# Editing a minibinder against a CCL2-like lectin domain

The starting design is a 93-residue minibinder that lays its second helix across the target, a CCL2-like lectin domain-containing protein from Sphaerobolus stellatus.

Target sequence: MQFLYIFTAFLLAPQVSFSLVTSPADGHYAILNAIISPQGSPVAITFNGNGNAAIVTPFIPGALNQTWTLTSASATTQTVHSTLNGLEVQPATGGDFIIVATPAGNAWTITTGTYTLIQNTRNTTSVGVAASTSGETVTIISGSGTSRERWVLLPV

Starting binder: MEIRFYGFPDDLDDEDKKSKGSPEQRMREEFDAEDQIERLQKSVLKMVLKSKGVSPDEIKKIIKEFEEEWKKDFEKFEKELRRRRRRRRRRRR

This is the structural model for those sequences.
């Protein structure tokens, strides 16, 4: 067995800290919804085309369209870009969903502990989904910490 | 390392009950979230290991180790919550 597999397993285990709520480290992540789909598969935020709404689809280890780069924009905020193409995660204009489009410096307040919240800096709303079902649009919802807006960041 | 949890203020707040259930209900909700995340992380760990060609027997060992570490961390979490609840009860009286 290669040490890389063991190292990956240890990273997952230590990140299950019940005690610390912090900004995540900058890096590359899959972003998985805390609700396991009715089909029993985790779903991940998925690039769905330039200028389109992001969706969730079944997690596929190593999928580049499910890999996102988090980069510090301030002490407490980070931008989120598709690692594949550099397009940026942004709130949609005129709708309650996120799009992936030309970078504009849109920063999010991202906090990680037992689970991760991805929150709009302008108000108390957060990134979520109406259902953890493949093809569902990634939306902006109330920010109350419900399971629909809980995520897990998986370093890749 | 300071033990802090989502949805809790600096302590198990007993002063603001307008929109929340009892401290016991808030505690149960946090445990439910912990269980949800454990199941998700185990599922993901299995998928990642399979994708890297790790044998089923080795995956089973790794998952068992993960479950043991999760249980250990959960016990620390439970002890801290009991400690905070005892402090809050004494202050209220």
């Amino acid at each position: 067995m290669q040490f890389l597999y063991i190292f990956t397993a240890f990273l997952l285990a230590p990140q299950v800290s019940f005690s610390l709520v912090t900004s995540p480290a900058d890096g590359h992540y899959a972003i998985l919804n805390a609700i396991i789909s009715p089909q029993g598969s985790p779903v991940a935020i998925t690039f769905n085309g330039n200028g389109n709404a992001a969706i969730v689809t079944p997690f596929i280890p190593g999928a580049l369209n499910q890999t996102w780069t988090l980069t510090s924009a301030s002490a407490t905020t980070q931008t989120v870009h598709s690692t594949l193409n550099g397009l940026e995660v942004q709130p949609a204009t005129g709708g309650d969903f996120i799009i992936v489009a030309t970078p504009a410096g849109n920063a999010w307040t991202i906090t990680t502990g037992t689970y991760t919240l991805i929150q709009n800096t302008r108000n108390t709303t957060s990134v979520g989904v109406a259902a953890s079902t493949s093809g569902e649009t990634v939306t902006i919802i109330s920010g109350s910490g419900t399971s629909r807006e809980r995520w897990v960041l998986l370093p890749v | 390392m300071e033990i802090r949890f989502y949805g809790f203020p600096d302590d198990l707040d007993d002063e603001d009950k307008k929109s929340k259930g009892s401290p016991e209900q808030r505690m149960r909700e946090e445990f439910d979230a912990e269980d949800q995340i454990e199941r998700l992380q185990k599922s993901v760990l299995k998928m990642v290991l399979k994708s890297k060609g790790v044998s089923p027997d080795e995956i089973k060992k790794i998952i068992k180790e993960f479950e043991e570490e999760w249980k250990k961390d959960f016990e620390k979490f439970e002890k801290e919550l009991r400690r905070r609840r005892r402090r809050r009860r004494r202050r209220r009286r």

Every structure and outcome here comes from computation, with no experiment behind any effect on binding.

On the binder's helix 2, I37 and L40 pack around target V152, while V44 and M47 continue past target P42. The binder's opening loop rests Y6 near target Y115 and L117, and helix 3 gathers around target F18.

Edits always refer to the binder. Each variant is compared with the parent, the best design up to that point.

## L45I

What happens when L45I swaps one branched side chain for another in helix 2?

The variant scores level with the parent and is set aside. Neither side chain touches the target steadily, which may explain the indifference. The pose shifts, bringing binder F66 against target L12.

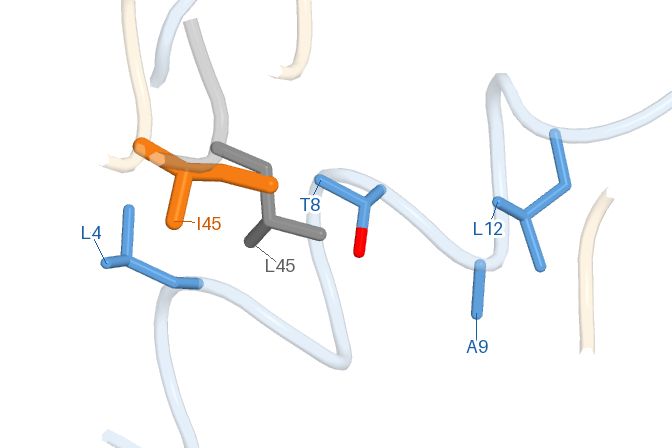
L45I near target L4, T8, A9 and L12, with the old side chain gray, the new one orange and target residues blue. Throughout, dashed lines are the polar contacts of just the one model drawn; the description keeps to bonds found in a majority of the models.

## I37A, K52M and D73E

How do I37A and K52M in helix 2 fare alongside D73E in helix 3?

The modelled interface deteriorates, and the parent stays. In the parent, I37 packs against target A34, T114, Y115 and V152, K52 grazes target L4, and D73 meets target F18. Alanine would leave much of the isoleucine's space empty, a plausible cost, but the variant has no reliable pose and the edits cannot be separated.

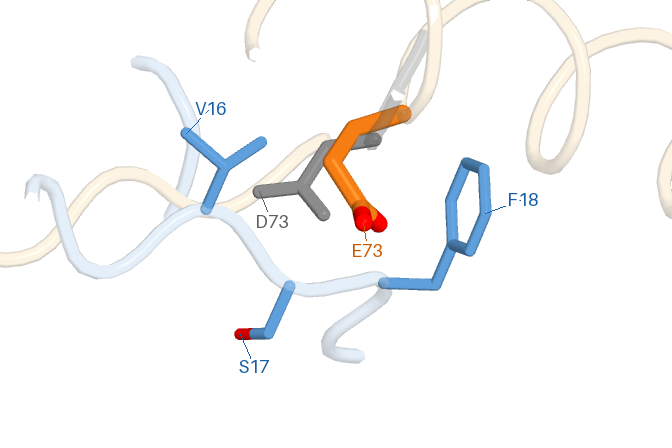
D73E beside target V16, S17 and F18.

## V44H

What does V44H, a histidine in helix 2, do?

It is predicted to be severely damaging and is dropped. Valine sits against target P42 and L154, both nonpolar. A larger, polar ring probably fits poorly there, though the variant cannot be placed with confidence.

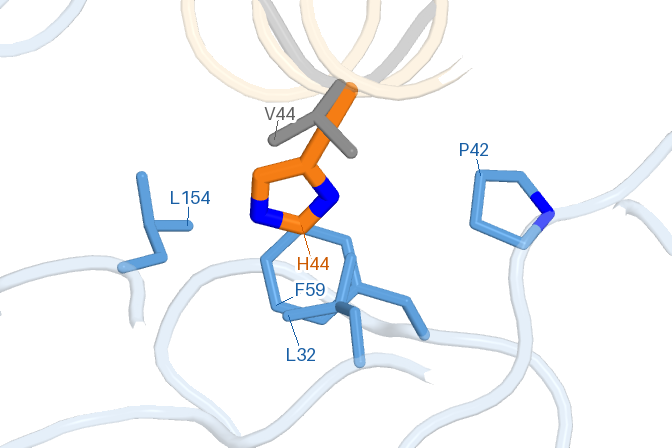
V44H laid onto the earlier pose, with target L32, P42, F59 and L154.

## F5V, E34T and M47L

What follows from combining F5V in the opening loop with E34T and M47L in helix 2?

The variant scores above the parent and replaces it. T34 still packs on target F18 and T114 but lacks the glutamate's hydrogen bond to T114. L47 keeps target P42, giving up F59 and P61. V5 loses a faint touch on target S19, and in the shifted pose binder Y6 leaves target T112. These losses do not explain the gain, and no single edit can claim it.

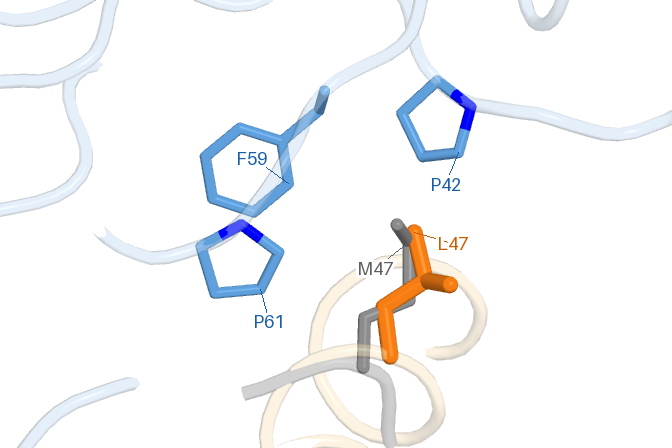
M47L with target P42, F59 and P61.

## K18E, T34N and W70K

How does the design respond to K18E, T34N and W70K, one in each helix?

The set is predicted to be tolerated, without displacing the parent. Binder position 18 has no steady contact with either charge. As the pose shifts, N34 keeps target F18 but loses T114, and K70 gives up the tryptophan's packing on target F18. Those lost contacts appear dispensable.

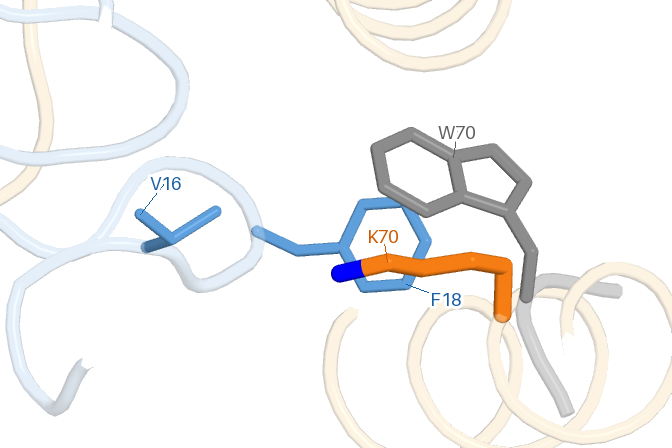
W70K near target V16 and F18.

## K20F, Q36F and K61F

What if K20F, Q36F and K61F put phenylalanines into a loop, helix 2 and helix 3?

The modelled interface deteriorates sharply, so the edits are discarded. Neither lysine has a steady partner on the target, whereas the parent's Q36 packs on target A34 and hydrogen-bonds to target S147. Phenylalanine cannot make that bond. This may contribute, but with several edits and no trustworthy pose, the cause stays open.

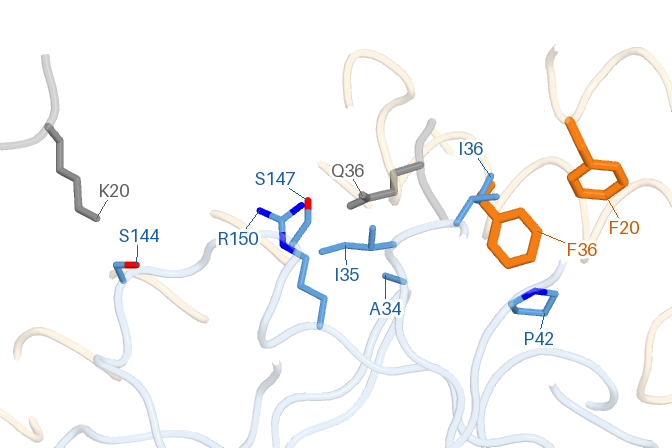
Q36F and K20F, with target residues including A34, I35, S147 and R150.

## W70K

What does W70K do by itself in helix 3?

It scores on a par with the parent, which is retained. Lysine leaves target F18 and only brushes target L11 and V16, while the shifted pose lets binder E30 hydrogen-bond to target T114. As in the earlier combination, the large aromatic ring seems unnecessary.

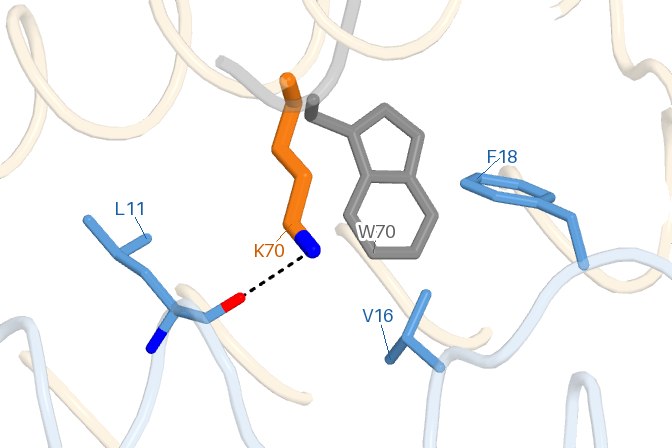
W70K with target L11, V16 and F18.

## I3L, I37H and K52I

Where does the design land with I3L in the opening loop, plus I37H and K52I in helix 2?

It lands far below the parent, which stays. Beforehand, I3 skims target F18, K52 lies against target F7, and I37 packs on target A34, Y115 and V152. Histidine may be too polar for that largely hydrophobic patch, but no dependable pose emerges and the other edits could share the blame.

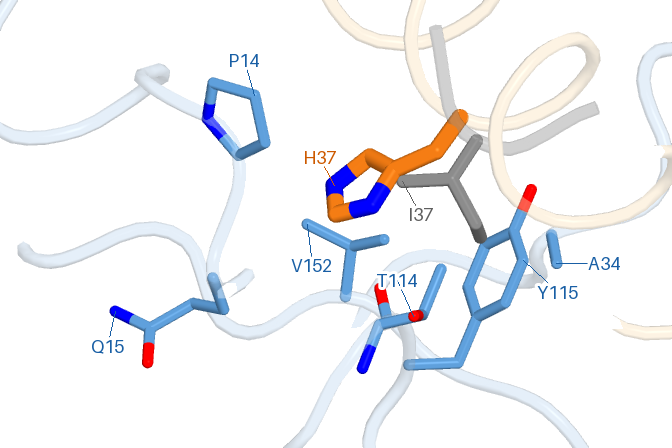
I37H among target residues including A34, T114, Y115 and V152.

## V5Y, V44A and I62L

What comes of V5Y in the opening loop, V44A in helix 2 and I62L in helix 3?

The modelled interface improves greatly, making this the new parent. Y5 and L62 make no steady contacts, although I62 had grazed target L4 and T8. Position 44 trades target L32, P42 and L154 for F59. In the shifted pose, binder L40 gains target N33 and A34, and binder Q41 reaches target V152. The smaller alanine may let the helix settle more snugly, though it is not tested alone.

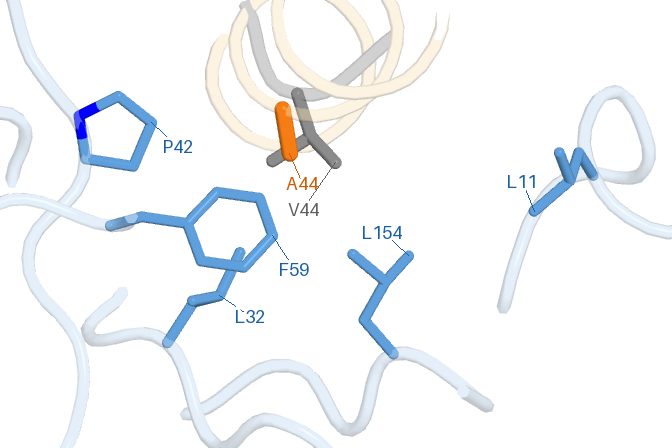
V44A with target residues including L32, P42, F59 and L154.

## R4Q, A33F and L47K

How does R4Q in the opening loop combine with A33F and L47K in helix 2?

The variant scores about the same and is not kept. Q4 loses light contact with target S19 and V21, F33 lacks the alanine's packing on target Y115, and K47 moves from target P42 and P61 to P155. Because the binder adopts a different pose, the tie says little about whether these residues would suit the parent's arrangement.

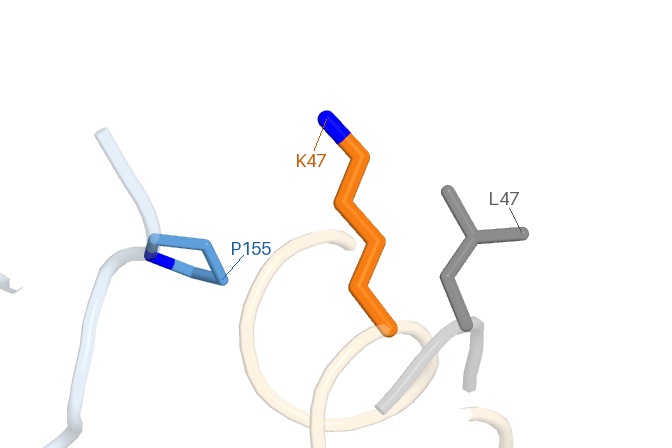
L47K near target P155, with the old binder laid onto the new pose.

## E80D

Does it matter if E80D shortens an acidic side chain in helix 3?

The edit is predicted to be tolerated, and the parent is unchanged. The negative charge remains, and neither residue engages the target steadily. The pose shifts and binder K52 leaves target F7, apparently at little cost.

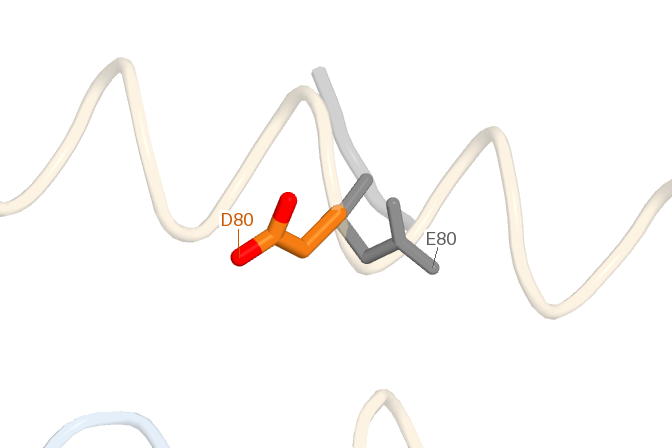
E80D, with no target residue close enough to draw.

## E2K

What is the effect of E2K, a charge reversal in the opening loop?

The modelled interface holds steady, and the edit is left behind. Glutamate only grazes target S19 and lysine finds no lasting partner, so charge here seems to matter little.

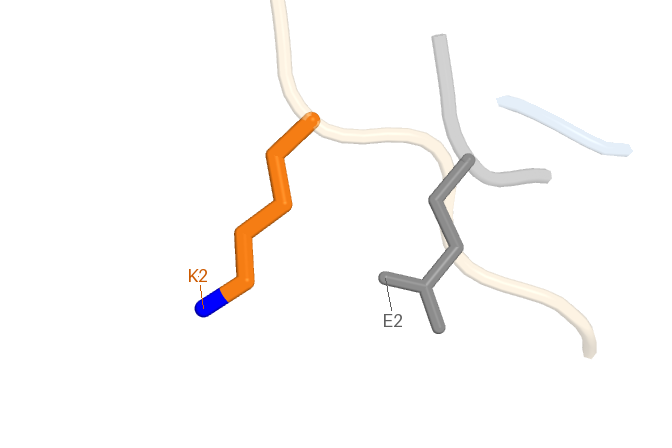
E2K with the old binder laid onto the new pose and no target residue close enough to draw.

## F8K

How does F8K, exchanging a ring for a charge in the opening loop, turn out?

It is predicted to be advantageous and is carried forward. Neither residue contacts the target steadily, so the effect looks indirect. The pose shifts: binder Y6 leaves target Y115, while binder R26 packs on target V21 and hydrogen-bonds to target T111, including its backbone. Those new contacts may account for the gain.

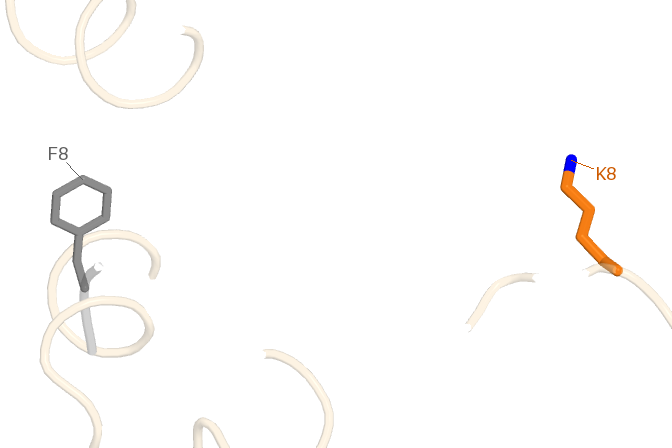
F8K with the old binder laid onto the new pose and no target residue close enough to draw.

## I37R

What happens when I37R places an arginine in helix 2?

The variant scores far below the parent and is rejected. Arginine still packs on target Y115 and V152 and forms hydrogen bonds with target T114 and Y115, but loses packing on target A34 and T114. In the shifted pose, binder A33 and Q36 also bond to target Y115, while binder R26 loses target V21 and T111. The new hydrogen bonds apparently cannot make up for the lost hydrophobic fit and R26 contacts.

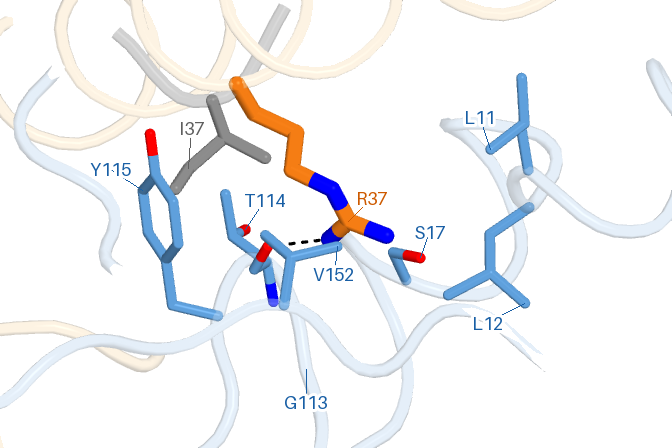
I37R with target residues including G113, T114, Y115 and V152.

## R26Q, F66M and F77N

What results from R26Q in helix 2, together with F66M and F77N in helix 3?

The combination is predicted to be damaging, so the parent stands. Q26 keeps none of the arginine's packing on target V21, Y115 and L117, or its hydrogen bonds to target T111 and Y115. M66 leaves target P14, and N77 exchanges target F18 for a faint touch on Q15.

The pose shifts too. Binder E30 moves from target G113 and T114 to V16 and F18, and binder R4 makes a backbone hydrogen bond with target V21. Glutamine may be too short to replace arginine, but the lost aromatic rings could also matter.

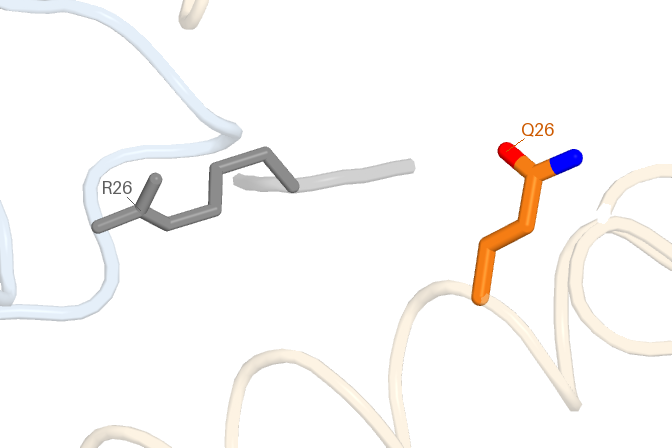
R26Q with the old binder laid onto the new pose and no target residue close enough to draw.

## E29R, A44P and K52I

How does helix 2 take E29R, A44P and K52I together?

The modelled interface deteriorates badly, and none is kept. In the parent, E29 lightly touches target Y115, G145 and R150, A44 packs on target F59, and K52 has no steady contact. Proline could distort the helix, and R29 could repel target R150. Without a credible pose, both remain conjecture.

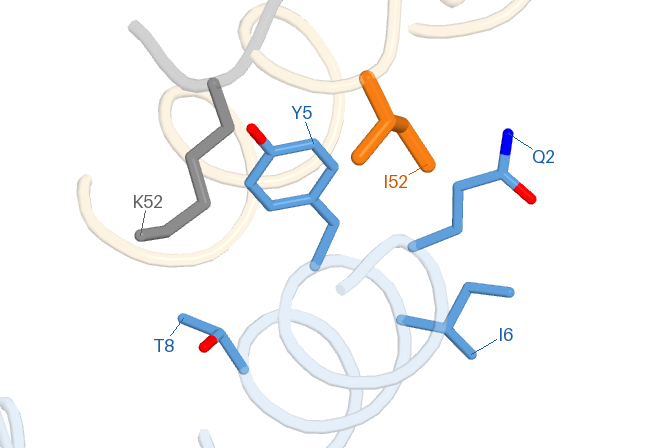
K52I laid onto the earlier pose, near target Q2, Y5, I6 and T8.

## T34R, L40R and E80L

What about T34R and L40R in helix 2, joined by E80L in helix 3?

This variant scores far below the parent and is abandoned. In the parent, T34 only skims target T114 and E80 has no steady partner, but L40 nestles against target A34, P42 and V152. Putting a charge into that nonpolar site is the likeliest problem, although L40R is not isolated and the pose is unresolved.

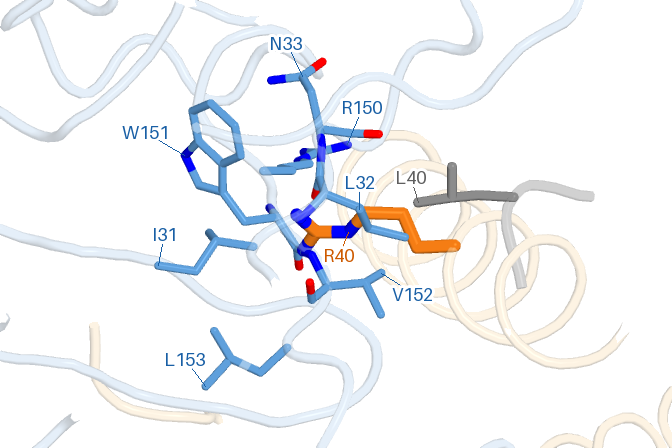
L40R laid onto the earlier pose, with target residues including L32, N33, R150 and V152.

## A33Y, A44L and F66L

How do A33Y and A44L in helix 2 perform with F66L in helix 3?

They are predicted to be highly damaging, and the parent remains. Its A33, A44 and F66 pack on target Y115, F59 and P14, respectively. Enlarging both alanines may crowd the helix away from the surface, but the model offers no firm pose to check this or apportion blame.

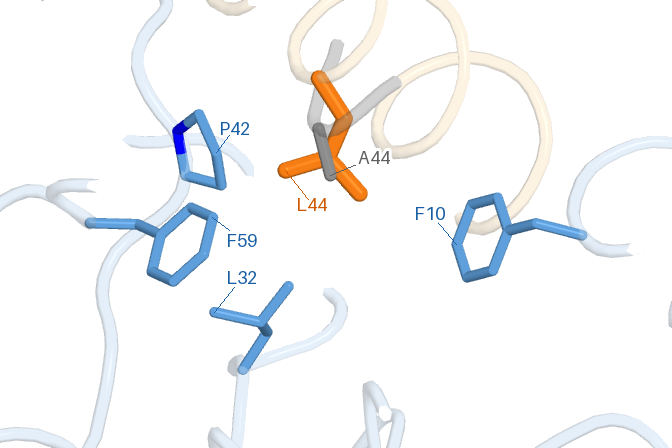
A44L with target F10, L32, P42 and F59.

## The resulting design

The best design is the F8K variant, which differs from the start by F5Y, F8K, E34T, V44A, M47L and I62L. It scores far above the starting design, and its interface is predicted with confidence.

Final binder: MEIRYYGKPDDLDDEDKKSKGSPEQRMREEFDATDQIERLQKSALKLVLKSKGVSPDEIKKLIKEFEEEWKKDFEKFEKELRRRRRRRRRRRR

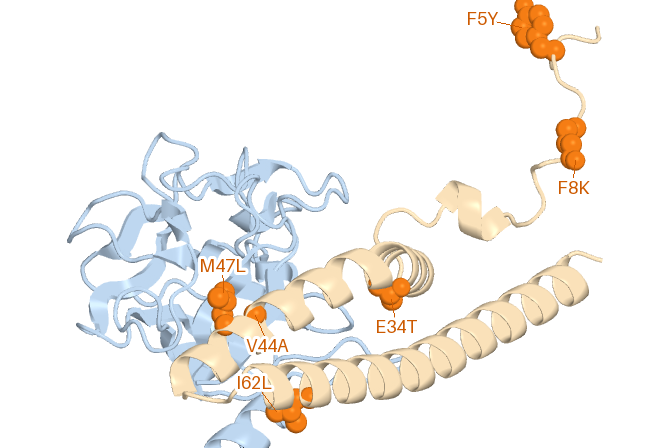
The whole final complex, with the target pale blue, the binder pale orange and side chains that differ from the start as orange spheres.

## What this target wants

The predictions favor a helix with a hydrophobic center and polar contacts toward one end. Binder I37 and L40 form that center, covering target A34, P42, Y115 and V152, and branched nonpolar side chains appear to suit both positions. Further along, a small residue at 44 meets target F59, while L47 and V48 pack around target P61.

At the polar end, the favored design has a long arginine at 26 bonding to target T111 and Y115, E30 bonding to the backbone of target T114, and Q36 bonding to target S147. A compact A33 rests on target Y115. Helix 3 adds aromatic packing on target P14 and F18, although its W70 proved replaceable in an earlier parent.

The predictions argue most directly against arginine at 37 and histidine at 44. Combined edits also suggest avoiding other replacements of I37, a charge at 40, proline or leucine at 44, and the loss of R26 or Q36. Positions without steady contacts are often forgiving, yet F8K shows that they can change how the binder is predicted to sit.